Scientist: How does a small helical binder grip a surface where greasy side chains lie among lysines and polar groups? That is the problem at this site on bacterioferritin from Profftella.

The target sequence is: MKDNSSIIQVLNFQLINELSAANQYFLHSKICKNWGFIKISKKEYKESIEEMKHADQLIDRILMLNGEPNMRILHQFKVSKNIIEILKNDLKLEKISQITIKKGILSINKFNDYISQNILINILCDTEKHIYWLEMQLKLIKKIGLSHYIQL

The starting minibinder is: MTKKEILKKVQTELYTAESLVISLLQRDNLTEEQEERLLQLLEDFLDDIDDFVEALEKNDDDDDLDDFSKKLDEIIKKYRKKFEDFKKEIQ

Colleague: It has to cover nonpolar surface while leaving polar groups with partners or water. Its first two helices do the contacting, and we compare each design with the incumbent, the best so far. All structures and binding effects here are model predictions, not experimental findings.

Scientist: What does the binder swap D47M do?

Colleague: It is predicted to bind worse. D47, in the second helix, rests against target K103 and forms a salt bridge with it. Methionine is uncharged and only grazes that lysine, so the lost charge pairing is the likely cost.

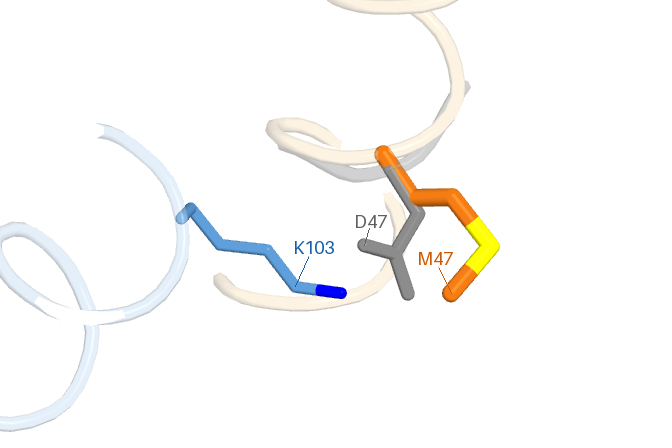
D47M beside target K103, with the old side chain gray, the new one orange and target residues blue. Each close-up shows one of several predicted models, with close polar atoms joined by dashes; the text counts only contacts that most of the models share.

Scientist: And K8A/E18G/Q26Y/Q40K?

Colleague: The calculation strongly disfavors it. In the first helix, E18 lies against target F13, H75 and I96 and hydrogen-bonds to N17; glycine gives that up and can also loosen a helix. Position 26 leaves target F77 and K78 for Q24, N89 and K92. Binder positions 8 and 40 make no lasting contact either way. Emptying position 18 is a plausible cause, but it isn't isolated.

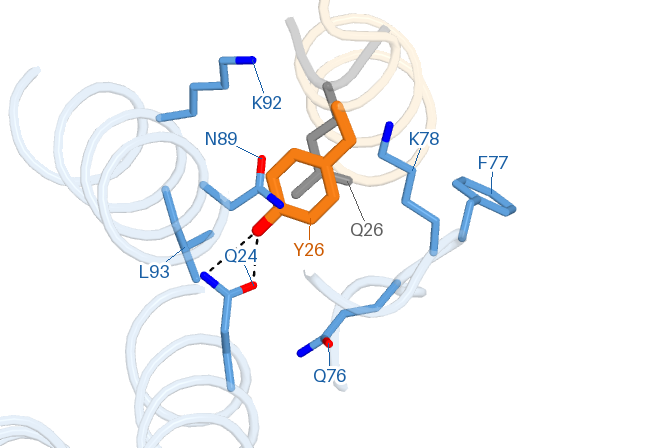
Q26Y with target Q24, F77, K78, N89 and K92.

Scientist: What about L7A/L14I/Y15I/S19F, all in the first helix?

Colleague: It is predicted to bind far worse, and no reliable bound arrangement emerges. In the incumbent, L14 touches target F13, while Y15 lies against target I16, I73 and H75 and hydrogen-bonds to the L74 backbone. Isoleucine cannot make that side-chain bond and suits helices less well than leucine, though any of these swaps could contribute.

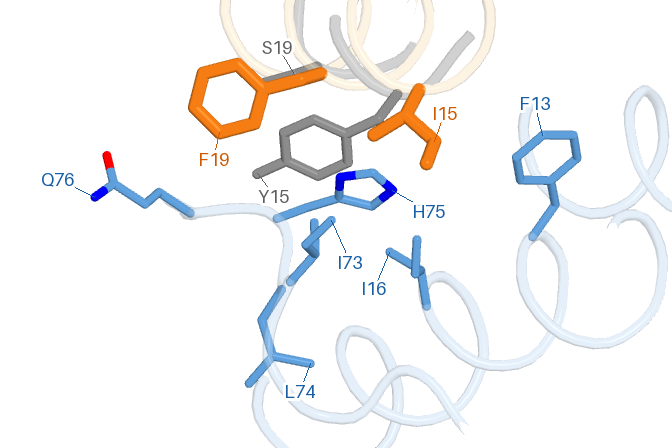
Y15I and S19F with target F13, I16, I73, L74 and H75.

Scientist: How does V10L/E18A/E35R/L46F fare?

Colleague: It underperforms badly in silico, also without a dependable placement on the target. Position 18 shrinks again, and binder L46, which sits against target T100 and K103, becomes bulkier. A gap at one spot and crowding at another could explain it, but there are no new contacts to check.

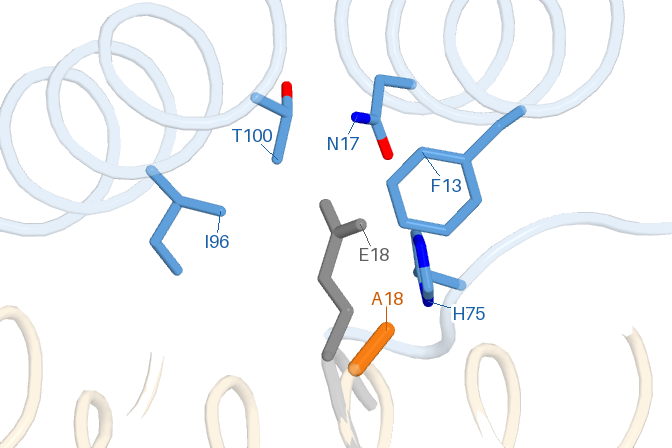
E18A laid onto the earlier design's pose, with target F13, N17, H75 and I96.

Scientist: What happens with E18L/L39Y/D50F/E54Q?

Colleague: It is predicted to bind better and becomes the incumbent. L18 nestles against target F13, I16 and L74, a greasy setting that plausibly suits leucine better than a charged glutamate. Y39 extends the old leucine's contact with target I99 to K95 and I96. Positions 50 and 54 both give up salt bridges to target K110, but F50 covers target V10, K103 and S107, while Q54 hydrogen-bonds to S107 and K110 and touches F111. Broader nonpolar contact may be the gain, with the credit belonging to the set.

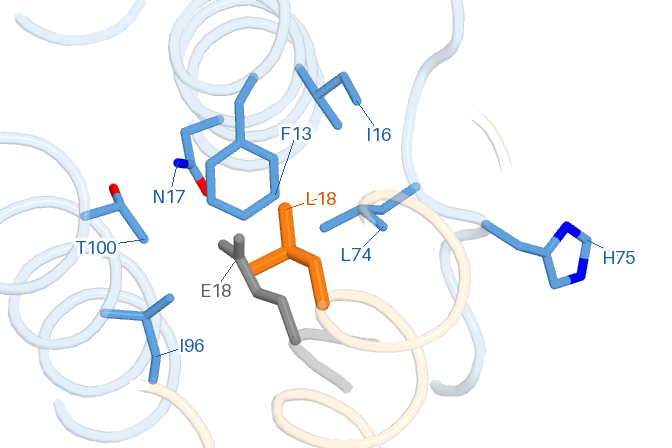
E18L with target F13, I16, N17, L74, H75 and I96.

Scientist: On that incumbent, what does I22L do?

Colleague: Predicted binding is essentially unchanged, so I22 stays. In the first helix, isoleucine touches target L93 and I96, whereas leucine touches L74 and I96. That looks like an even trade between similar greasy contacts.

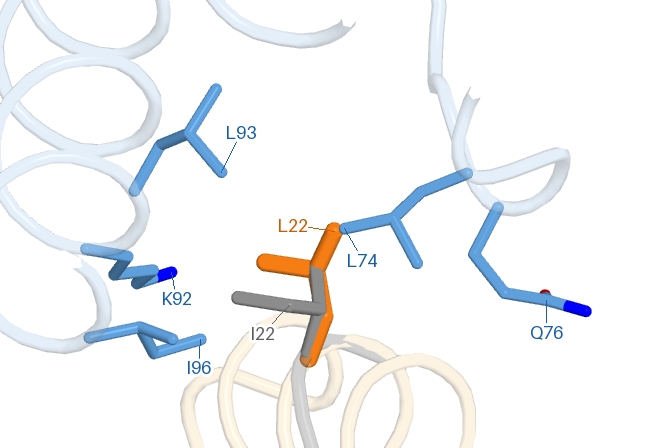
I22L with target L74, L93 and I96.

Scientist: And L42F?

Colleague: It is expected to enhance affinity, and we carry it forward. In the second helix, L42 touches target I96; phenylalanine keeps that contact and reaches F13 and I99 too. The larger ring probably fills spare room in this hydrophobic patch. As a lone swap it earns the credit, even though binder Q54 loses some hydrogen bonding and L46 parts from target T100.

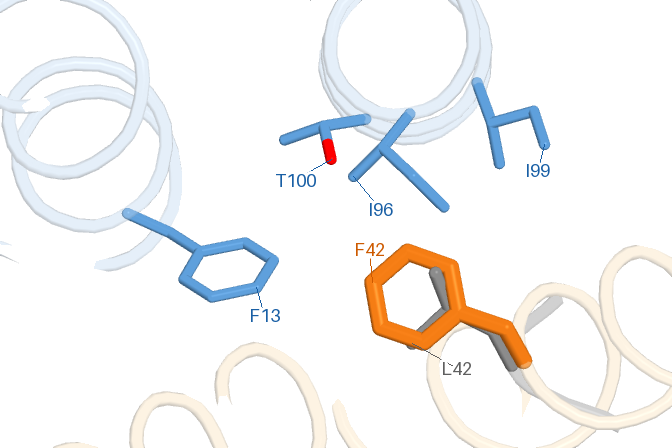
L42F with target F13, I96, I99 and T100.

Scientist: What comes of Q11M?

Colleague: The calculation is indifferent, and the incumbent stands. Q11 in the first helix touches target N70, while methionine lies against Q9, N12 and F13. The wider contact brings no evident gain, perhaps because much of that surface is polar.

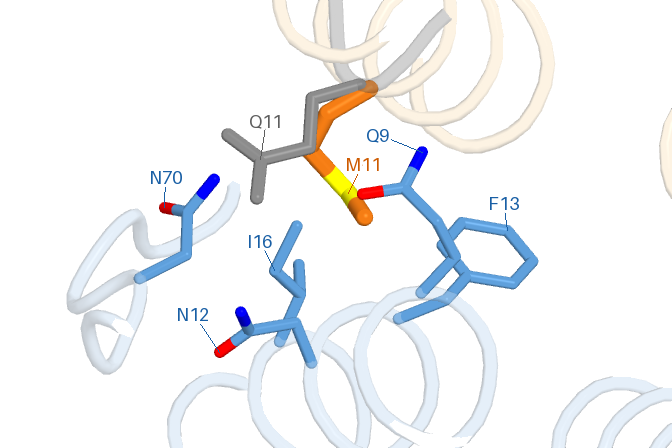
Q11M with target Q9, N12, F13 and N70.

Scientist: How about K8R/Q11S/L25T/D47W?

Colleague: It underperforms in silico. In the incumbent, K8 forms a salt bridge with target E68, which arginine fails to keep. Serine at 11 makes only glancing contact, and threonine at 25 stays on target K92 but loses I96. Tryptophan at 47 abandons the salt bridge with target K103 to touch L106. That echoes D47M, though the losses can't be separated.

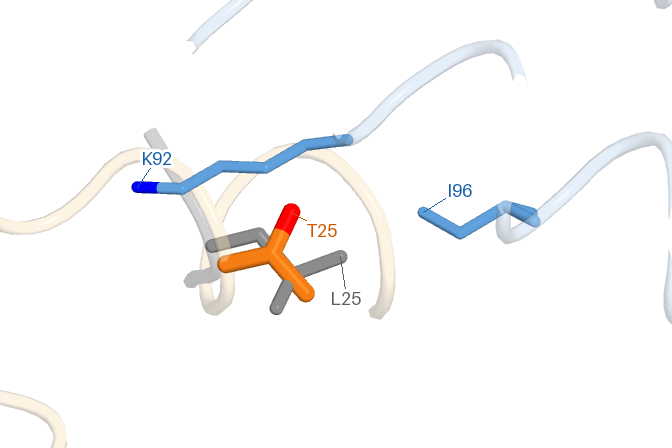
L25T with target K92 and I96.

Scientist: What does S19N change?

Colleague: It is predicted to bind about as well, so serine stays. S19 just brushes target L74 and F77. Asparagine settles against both and hydrogen-bonds to the target H75 backbone, but binder Y15 loses its contact with target L74. The gain and loss may cancel.

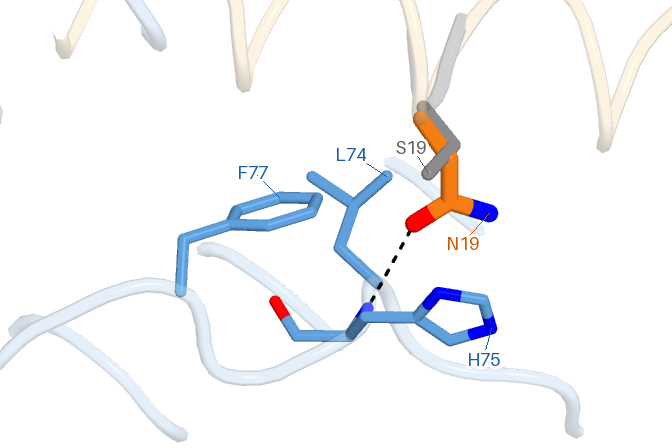
S19N with target L74, H75 and F77.

Scientist: And K58M, in the second helix?

Colleague: It is expected to leave affinity much the same and isn't kept. Lysine has no lasting target contact, and methionine only skims target F111. This position seems too peripheral for a greasy side chain to bury much.

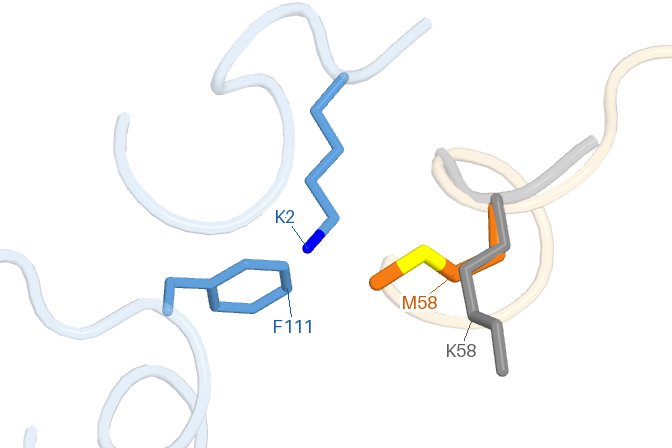
K58M with target K2 and F111.

Scientist: What about E35N, in the same helix?

Colleague: It performs on a par with the incumbent in silico, so E35 remains. The glutamate hardly reaches target K92, and asparagine makes no steady contact. An opposite charge nearby seems to be worth little without a settled pairing.

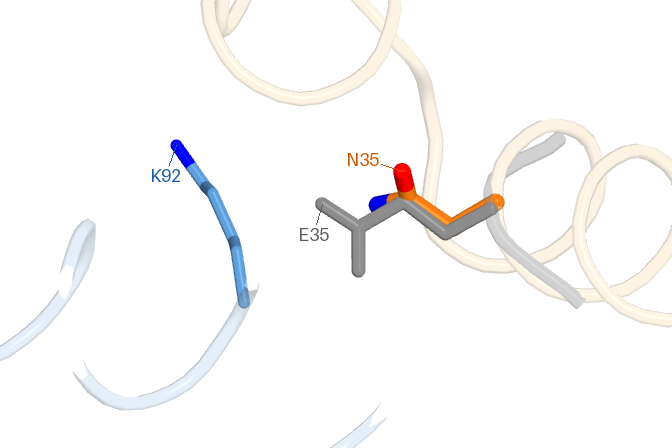
E35N with target K92.

Scientist: How does L25K do?

Colleague: It is expected to reduce affinity. At the end of the first helix, lysine keeps leucine's contacts with target K92 and I96, including the backbone hydrogen bond to K92, so those contacts don't explain the drop. A positive charge beside that target lysine may be unwelcome. Binder F42 also loses target I96, and I22 loses target L93, suggesting disturbed packing nearby.

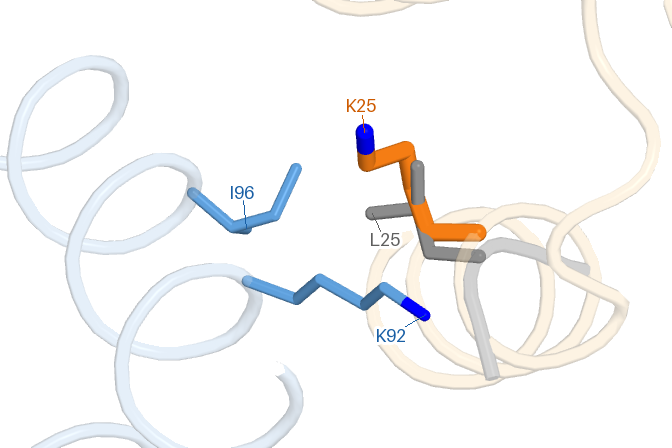
L25K with target K92 and I96.

Scientist: And K8R/Y39N/Q54H/E57Y?

Colleague: It is predicted to bind much worse. Arginine at 8 again misses target E68. Asparagine at 39 keeps only target I99, dropping K95 and I96, and histidine at 54 loses the hydrogen bond to the target S107 backbone. E57 hydrogen-bonds to the backbone of target N4, S5 and S6, where a helix begins and exposed NH groups typically welcome a carboxylate. Tyrosine merely rests against target D3 and F111. Losing that cap could be costly, but it isn't tested alone.

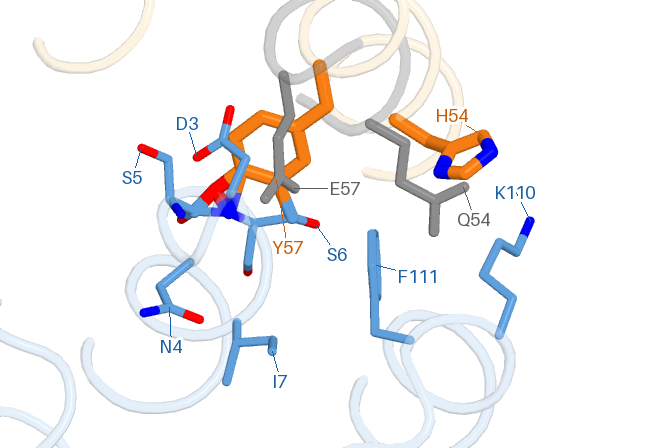
E57Y and Q54H with target D3, N4, S5, S6, K110 and F111.

Scientist: What happens with K3R/Y15K/S19W/V53N?

Colleague: It is heavily disfavored by the calculation. Y15 lies against target I16, R72 and L74 and hydrogen-bonds to the I73 backbone; lysine loses all that and puts a positive charge near R72. Arginine at 3 drops the salt bridge to target D3. Asparagine at 53 trades valine's packing against target S5, S6 and Q9 for a hydrogen bond to Q9. Tryptophan at 19 does touch target L74 and H75, but the combined losses apparently dominate.

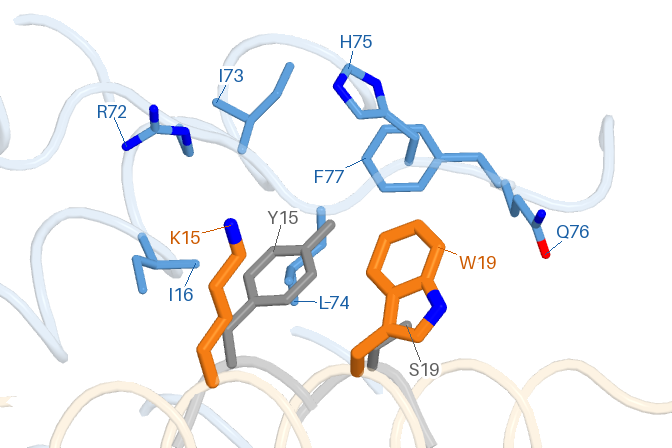
Y15K and S19W with target I16, R72, I73, L74 and H75.

Scientist: And K3R/L25R/Y39K/L46V?

Colleague: It is expected to reduce affinity sharply, with no trustworthy bound structure. Judging from the incumbent, the swaps at 25 and 39 would bring positive charges toward target K92 and K95, and valine would shorten the side chain that meets target F13 and K103. Repulsion and poorer packing are reasonable guesses.

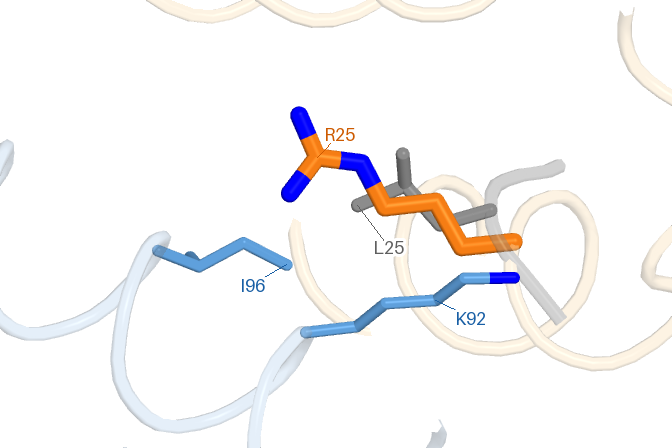
L25R with target K92 and I96.

Scientist: Which design is best overall?

Colleague: The one carrying E18L/L39Y/L42F/D50F/E54Q. It is predicted to bind far better than the start, and its modelled interface is confident.

Its sequence is: MTKKEILKKVQTELYTALSLVISLLQRDNLTEEQEERLYQLFEDFLDDIFDFVQALEKNDDDDDLDDFSKKLDEIIKKYRKKFEDFKKEIQ

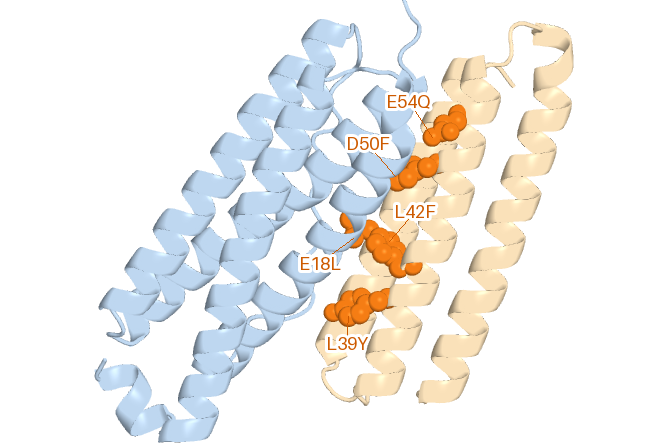
The final complex, with the target pale blue, the binder pale orange and side chains that differ from the start as orange spheres.

Scientist: So what does this target want from a binder?

Colleague: The predictions favor a well-filled hydrophobic center over target F13, I16, L74, I96 and I99. On the binder, that means leucine at 18 and 25, isoleucine or leucine at 22, and phenylalanine at 42, flanked by Y15, Y39, L46 and F50. Around it they favor well-placed polar partners: binder D47 with target K103, Q54 with the target S107 backbone, and E57 at the start of the target helix. Single swaps support F42, L25 and D47 most directly, while the case for most of the others rests on contacts and grouped swaps.

The predictions argue against removing the charge at binder position 47 or adding a positive one at 25. More tentatively, they discourage positive charges at 15 and 39, tiny side chains at 18, and losing the tyrosine at 15. The swaps tried alone at 11, 19, 35 and 58 change little, so the computed advantage seems to lie in filling the greasy center while keeping its polar anchors.